# Fitting a minibinder to calmodulin

A phenylalanine sits on a helix of fungal calmodulin, in a patch of oily side chains bordered by glutamates. That patch is the site for the 78-residue helical minibinder followed here. Every structure and every change in binding below comes from computation, and none has been measured.

Target sequence: MSKAPTQEQLDEWKEAFSLYDKKGNSTVSSANLGDLLRGLGQNPTQAEVAELVKDTAKSKGVPETQEFDIDFGTFLSILTRPDGFKPAGTSQEFIQGFQVFDKEGDGYISAGELRYVLTNLGEKLTEDEVNELLKEVEVGKDGRINYVDFVTVILSN

Starting binder: MKEEKKKRLFRHLFLALIAFMIVLAKFPRIARRNGKNPKNFEEAIKYLSGEDRKKLIKEIKKFQKRVRKFIKEIKELD

Predicted starting complex, target first:
């Protein structure tokens, strides 16, 4: 039997939800569900996320082949399902995401590539905005981030 | 307290950053499946089709807006 969430849990979940609510209307895109769950320290596989999206689309009567909006009530139902708020898995699953950028296989990625993307594409961030984002991330003199340490520190807190 | 909320906002932003990097990783893989061997992310972007490029730009804009919202929220706590 799932336990009702505490007010502190609800506040944390609303804060995380709001980071993904681009429209400001208390909804998040189904395309961001996996990212949102990971932002709360869960570690779903892509298959688990796909199943959640599929089940949610079915319950709302919308095509699962298209991106759709998830309101907070629906998100809360996902979090409170019997197995929905499991402790985060190992950091290895997150580290595997970074490995595509780690061409040398030494546990580092280029901060410069991230900075390039954020300052040159889309709604370009300023260098100061990127610096604020990376403020707590240790970037070596060679412009590389030890992402194994970064993931480990973030998940352990 | 304001300091505790700032710590939670930073933690959520960094977890979102990790998730964003995972999404970005898909696009160099697309180039490699098409027989290209990009040496960095900038090069991988040049190999993307128009549709994949639009999807990439959409994801970048989503994260950029989230960063700006985070910065605004931190400033409002001060």
């Amino acid at each position: 039997m799932s336990k009702a969430p505490t007010q502190e849990q609800l506040d944390e979940w609303k804060e995380a939800f709001s980071l993904y609510d681009k429209k400001g209307n208390s909804t998040v895109s189904s395309a961001n569900l996996g990212d949102l769950l990971r932002g709360l320290g869960q570690n779903p596989t892509q298959a688990e996320v796909a199943e959640l999206v599929k089940d949610t689309a079915k319950s709302k009567g919308v095509p699962e082949t298209q991106e759709f909006d998830i309101d907070f009530g629906t998100f809360l139902s996902i979090l409170t399902r019997p197995d929905g708020f499991k402790p985060a898995g190992t950091s290895q699953e997150f580290i595997q995401g970074f490995q595509v950028f780690d061409k040398e296989g030494d546990g580092y990625i280029s901060a410069g590539e991230l900075r390039y993307v954020l300052t040159n594409l889309g709604e370009k961030l300023t260098e100061d905005e990127v610096n604020e984002l990376l403020k707590e991330v240790e970037v070596g003199k060679d412009g590389r981030i030890n992402y194994v340490d970064f993931v480990t520190v973030i998940l352990s807190n | 307290m304001k300091e505790e909320k700032k710590k939670r906002l930073f933690r959520h932003l960094f977890l979102a950053l990790i998730a964003f990097m995972i999404v970005l990783a898909k696009f160099p893989r697309i180039a490699r499946r098409n027989g290209k061997n990009p040496k960095n992310f900038e090069e991988a972007i040049k190999y993307l089709s128009g549709e994949d490029r639009k999807k990439l730009i959409k994801e970048i804009k989503k994260f950029q807006k989230r960063v700006r919202k985070f910065i605004k929220e931190i400033k409002e706590l001060d």

The phenylalanine is the target's F101. Binder helix 1 lies across it and nearby F98 and F150, helix 2 meets it from the side, and helix 3 follows the target's loop from L121 to L125. Each round mutates the current lead, which at first is the starting binder.

## Round 1: Positions 11 and 62

The binder changes R to L at position 11 and K to N at position 62. R11 hydrogen-bonds to the backbone of target N157, while K62 only grazes the target.

Swapping in this pair is predicted to weaken binding, so the lead stays. L11 rests on target I154 but cannot make the hydrogen bond, a plausible cost, though N62 may contribute.

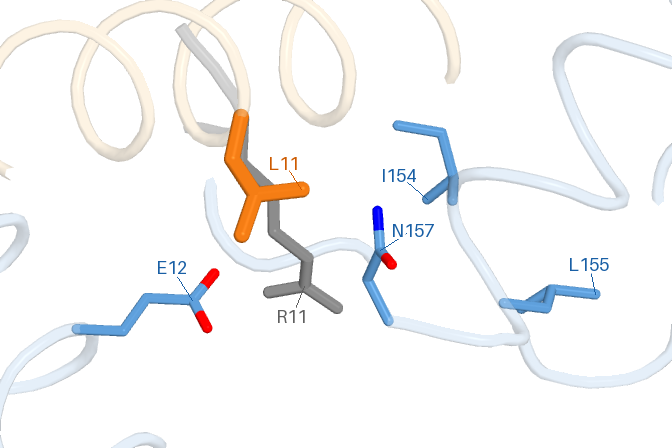
R to L at position 11 near target I154 and N157, with the old side chain gray, the new one orange and target residues blue. These views use one predicted model apiece and draw its polar contacts as dashes; some don't hold up in repeat predictions, and the text doesn't count them.

## Round 2: Positions 20 and 68

The mutations are F to W at position 20 and R to E at position 68. F20 lies against target L118. R68 bonds to the backbone of target E123 and K124 and forms a salt bridge with E129.

The model flags a large possible loss of affinity, and the pair is dropped. No reliable complex emerges. Glutamate may be repelled by the acidic neighborhood, or tryptophan may be too bulky.

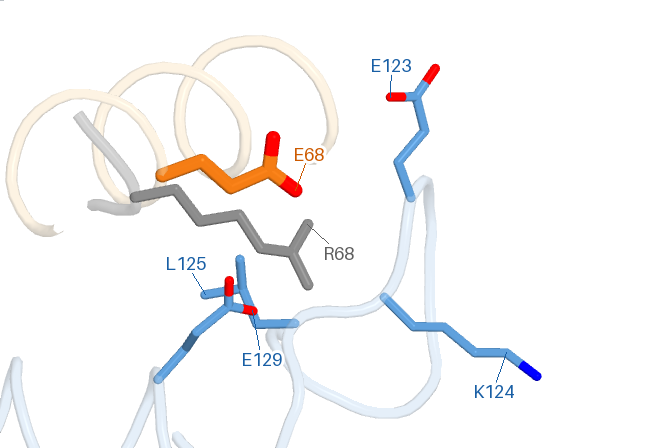
R to E at position 68, with target E123, K124, L125 and E129.

## Round 3: Position 71

Next comes I to Y at position 71, where the isoleucine leans on target E129 and E132.

Under this mutation, predicted affinity holds about steady, and the lead is unchanged. Y71 also reaches target D128, but an extra touch on this charged rim seems to be worth little.

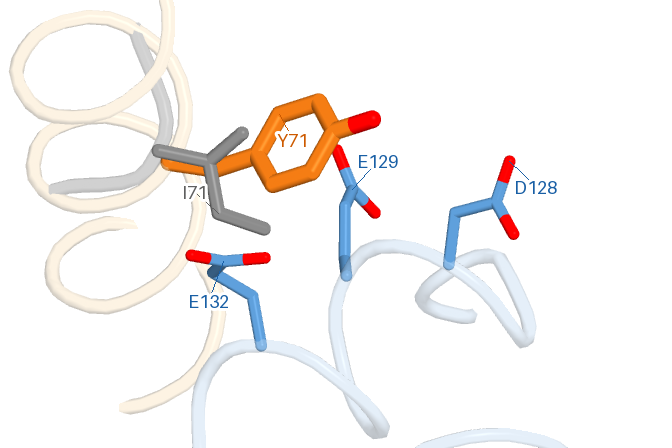
I to Y at position 71 beside target D128, E129 and E132, with the old binder laid onto the new pose.

## Round 4: Positions 8, 14, 64 and 65

This round combines R to L at position 8, F to V at 14, Q to L at 64 and K to E at 65. On the target, R8 pairs with E15, F14 nestles against V137, F150 and I154, Q64 bonds to the backbone of L118, L121 and E123, and K65 brushes K22.

This binder probably holds the target far less tightly, as modelled, and is set aside. It has no dependable pose. Losing F14's ring or Q64's amide could explain that, but neither is tested alone.

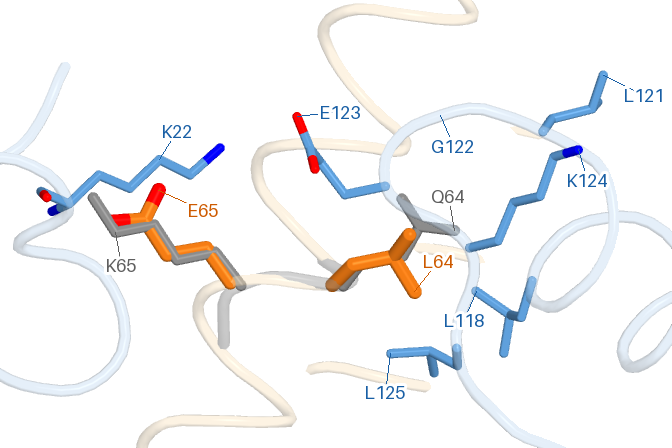
Q to L at position 64 and K to E at 65 near target K22 and L121 to L125, with the variant laid onto the earlier pose.

## Round 5: Positions 18 and 65

The binder changes I to M at position 18 and K to S at position 65. I18 contacts target F94, F98 and F150, and K65 skims K22.

Swapping these in is expected to make a stronger binder, which becomes the current lead. M18 keeps the aromatic partners and adds target V151, I154 and L155, while S65 stays marginal. A flexible, unbranched chain may fill this pocket better, though the two mutations share the credit.

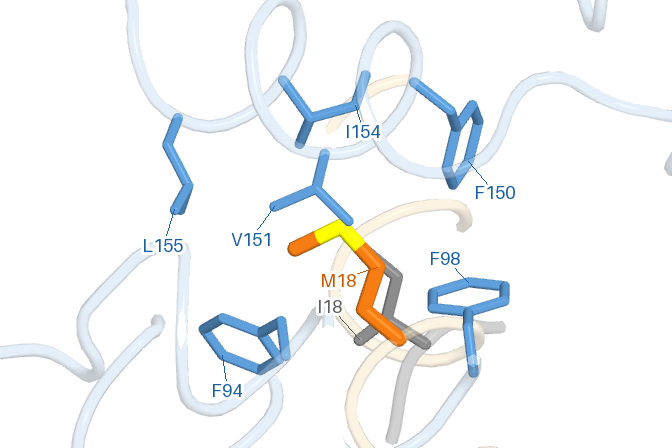
I to M at position 18 among target F94, F98, F150, V151, I154 and L155.

## Round 6: Position 11

The mutation is R to Q at position 11. In the current lead, R11 forms a salt bridge with target E12, bonds to the I154 backbone and touches N157.

The computed flag is a possible loss of affinity, so R11 stays. Q11 finds no lasting partner, and binder H12 also lets go of target E12. Arginine's reach and charge appear to matter here.

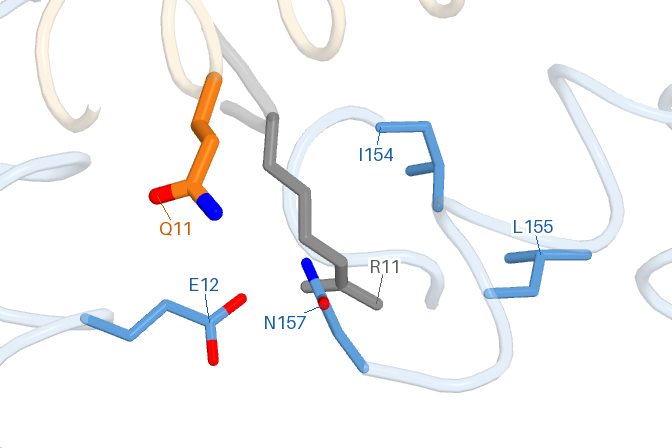
R to Q at position 11, with target E12, I154, L155 and N157.

## Round 7: Position 1

This round tries M to S at position 1, a chain end with no stable hold on the target.

Predicted affinity goes up under this mutation, and it joins the lead. S1 makes no stable contact either, so the contacts do not explain the gain.

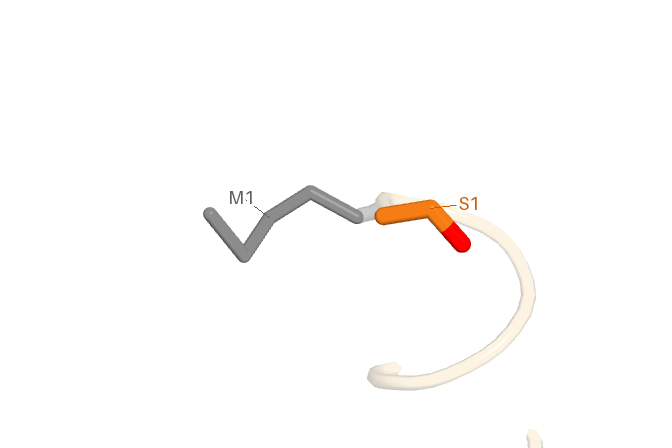
M to S at position 1, with no target residue close enough to draw.

## Round 8: Positions 15 and 24

The changes are L to I at position 15 and L to Q at position 24. L15 touches target G39, L40, G41 and I154, and L24 sits on F101.

The pair probably loosens binding, by the model's estimate, and is not kept. I15 moves toward target D35 and R38, and Q24 gains a bond to the V117 backbone. However, binder L17, I60 and F63 lose hydrophobic contacts, which may outweigh the new bond.

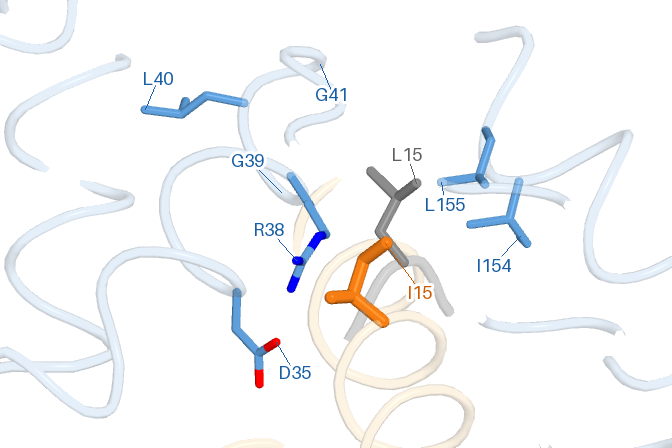
L to I at position 15, with target D35, R38 to G41, I154 and L155.

## Round 9: Position 65

Here the mutation is S to R at position 65, where serine only just reaches target K22.

Swapping in arginine is predicted to leave an about equally good binder, so S65 remains. R65 forms a salt bridge with target E123 but sits near positively charged K22, and the effects may cancel.

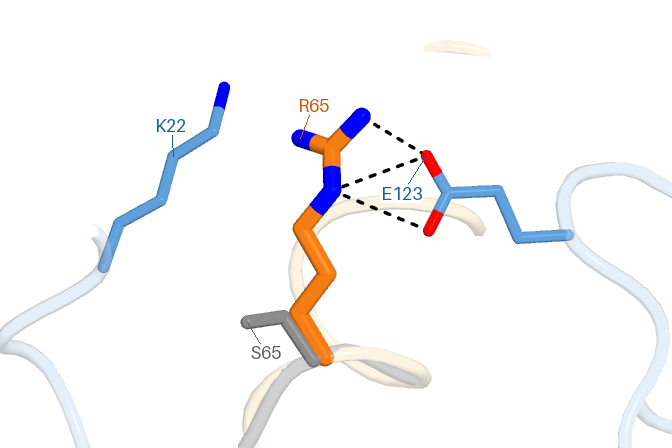
S to R at position 65, with target K22 and E123.

## Round 10: Positions 17, 32, 63 and 64

The set is L to E at position 17, R to E at 32, F to G at 63 and Q to T at 64. On the target, L17 contacts L114 and F150, R32 grazes V100, F63 covers L118 and L133, and Q64 grips the loop backbone.

The prediction flags a large possible loss of affinity, and the lead stands. The model cannot place this binder with confidence. A charge in an oily pocket, a missing ring and a shortened hydrogen-bonding side chain are all suspects.

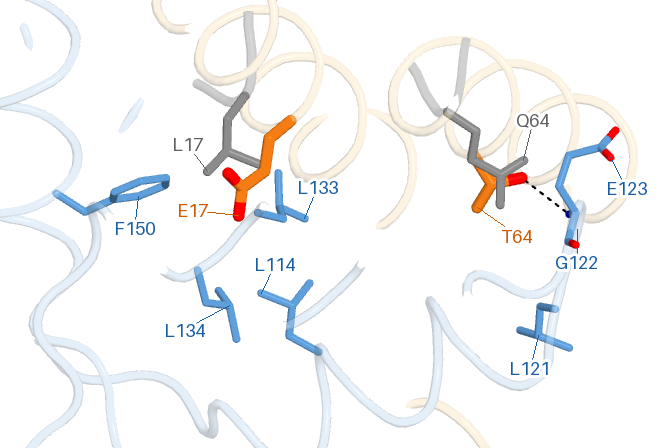
Q to T at position 64 and L to E at 17, with target L114, L121 to E123, L133 and F150.

## Round 11: Positions 13 and 53

The binder changes L to V at position 13 and R to I at position 53. L13 meets target L133, and R53 lightly touches L121.

Under these mutations, computed affinity stays roughly level, and neither is adopted. V13 still reaches target L133 and I53 has no lasting contact, so little of importance seems to change.

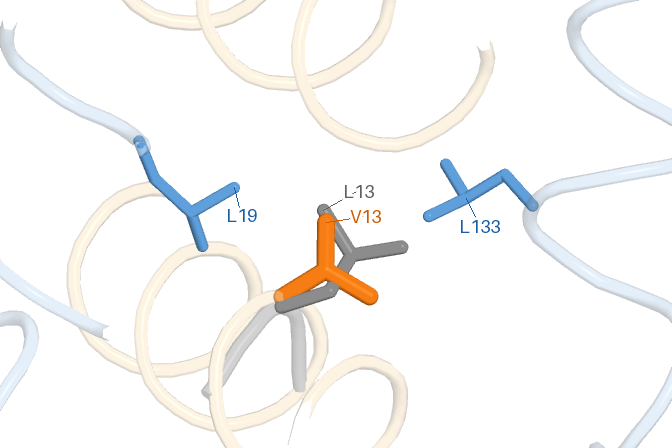
L to V at position 13, with target L19 and L133.

## Round 12: Positions 8, 21, 40 and 41

This round makes R to I at position 8, M to Y at 21, N to T at 40 and F to M at 41. On the target, R8 contacts E12 and E15, M21 lies on F98 and F101, N40 skims K103 and E113, and F41 rests on F101 and V117.

As modelled, this binder probably binds more tightly, and all these mutations enter the lead. Y21 extends to target I109 and L114. M41 keeps the old partners and bonds through its backbone to target E113, while T40 stays peripheral and I8 gives up the salt bridge. Fuller packing by tyrosine is a likely contributor, but it is not isolated.

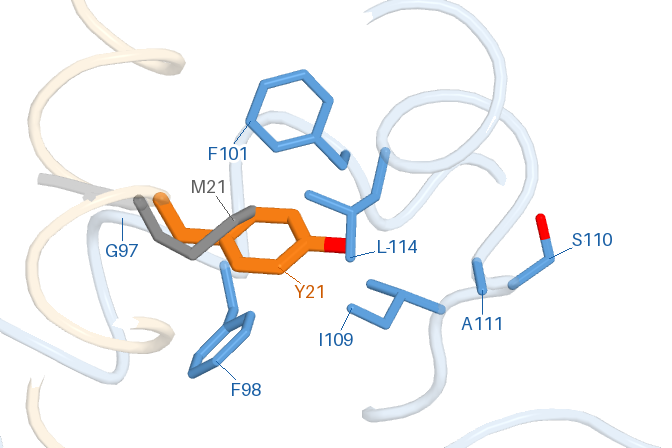
M to Y at position 21, with target F98, F101, I109 and L114.

## Round 13: Positions 10 and 11

The mutations are F to H at position 10 and R to L at position 11. F10 lies along target E136, and R11 bonds to the I154 backbone.

Swapping in both is expected to give a much weaker binder, so they are discarded. H10 hydrogen-bonds to target E132, but L11 merely leans on I154, and binder L17 and M18 lose target F150. Helix 1 seems less well seated.

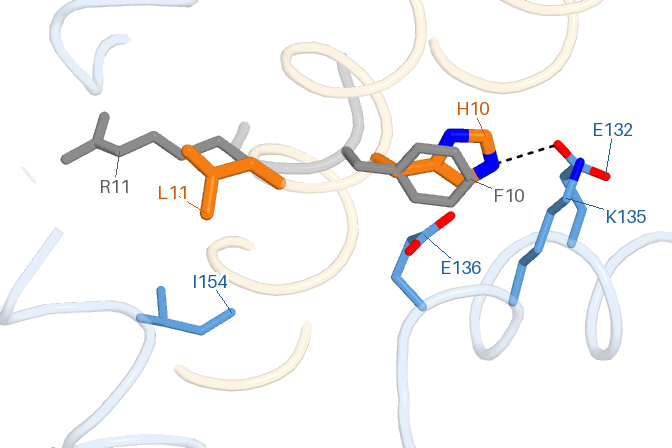
F to H at position 10 and R to L at 11 near target E132, E136 and I154, with the old binder laid onto the new pose.

## Round 14: Positions 10 and 60

Next are F to T at position 10 and I to T at position 60. F10 contacts target E136, and I60 sits against V117 and L121.

The model flags a large possible drop in affinity, leaving the lead in place. Both threonines hardly reach the target, and the pose shifts. They may be too small and polar to replace the lost packing.

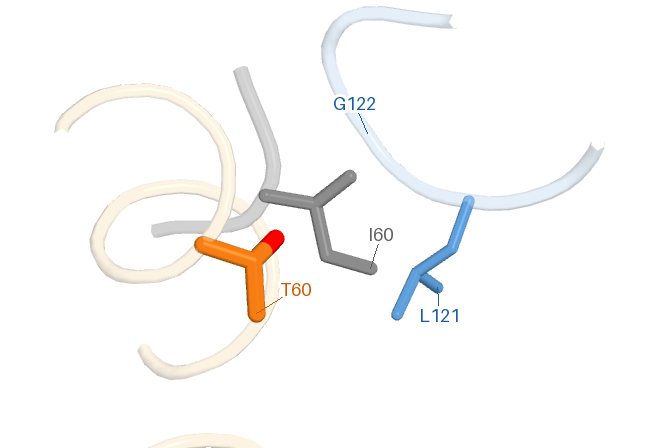
I to T at position 60 near target L121 and G122, with the old binder laid onto the new pose.

## Round 15: Positions 24 and 68

The binder changes L to V at position 24 and R to N at position 68. L24 touches target F101 and V117, while R68 holds the loop backbone and E129.

Under this pair, predicted affinity falls sharply, and the lead is retained. V24 loses target F101, N68 manages only a hydrogen bond to E123, and the binder moves. Both replacements may simply be too short.

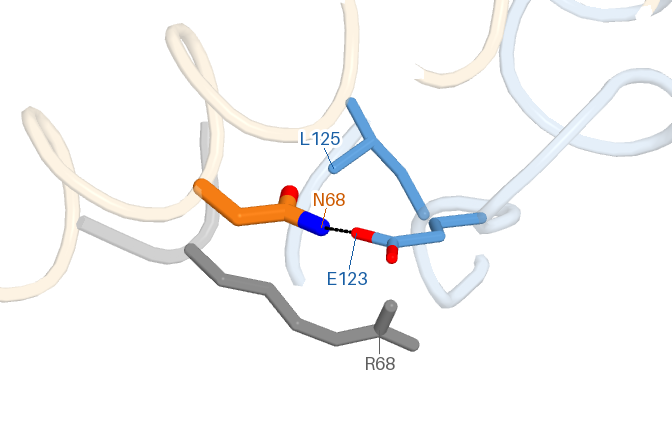
R to N at position 68 near target E123 and L125, with the old binder laid onto the new pose.

## Round 16: Position 13

The mutation is L to F at position 13, where leucine contacts target L133.

Phenylalanine probably makes binding far weaker, the model suggests, so L13 stays. F13 still touches target L133, but binder F14, M18 and F20 lose target E136, F150 and L118, respectively. Since valine was tolerated in round 11, the ring likely crowds its neighbors out of place.

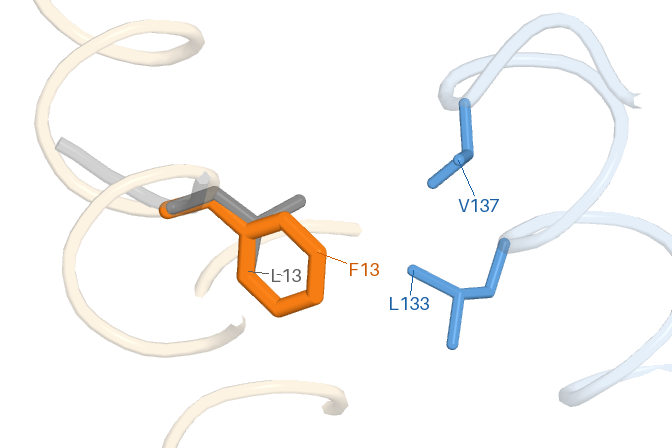
L to F at position 13 near target L133 and V137, with the old binder laid onto the new pose.

## Round 17: Positions 21 and 41

This round tries Y to L at position 21 and M to R at position 41. Y21 contacts target F98, F101, I109 and L114, and M41 lies on F101 and V117.

Swapping these in is predicted to leave a much weaker binder, and they are not kept. L21 reaches only target F98, while R41 trades V117 for side-chain contact with E113. Thinner hydrophobic packing around F101 is the likely cause.

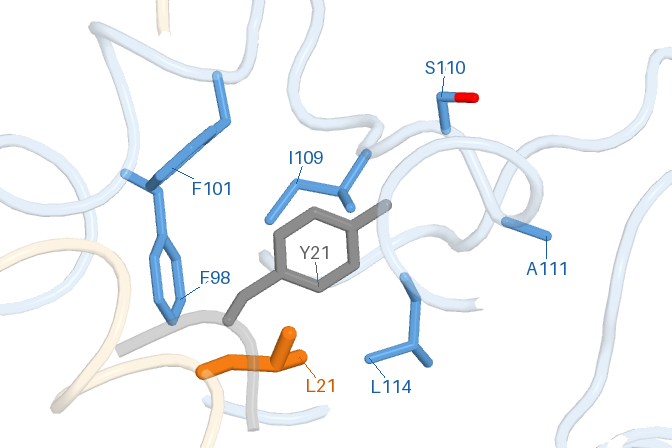
Y to L at position 21, with target F98, F101, I109 and L114.

## What this target wants

The best design is the lead from round 12, with predicted binding far better than the start and a confidently modelled interface. It carries binder S1, I8, M18, Y21, T40, M41 and S65.

Final binder: SKEEKKKILFRHLFLALMAFYIVLAKFPRIARRNGKNPKTMEEAIKYLSGEDRKKLIKEIKKFQSRVRKFIKEIKELD

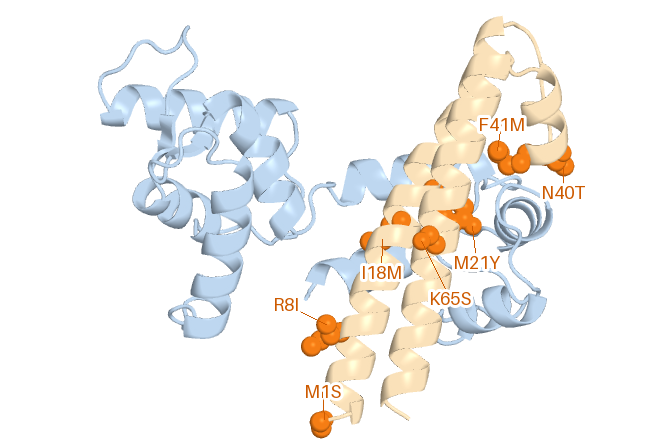
The final complex, with the target pale blue, the binder pale orange and side chains that differ from the start as orange spheres.

The predictions favor a well-filled hydrophobic center. Binder F14, L17 and M18 gather around target F150, while Y21, L24 and M41 surround F101. Flexible methionine suits position 18 and an aromatic ring suits 21, although both arrived with other mutations. Binder F10, F20, I60 and F63 extend the packing, and position 13 prefers a modest aliphatic side chain.

At the edges, the predictions favor long polar side chains that reach the target's backbone: binder R11 near target I154, and binder Q64 and R68 along the loop around E123, with R68 also pairing with E129.

They disfavor a ring at position 13, replacing those polar anchors, and shrinking or charging the hydrophobic core, though much of that evidence comes from combined mutations. Extra contacts on the rim, at binder positions 65 and 71, bring no clear predicted gain.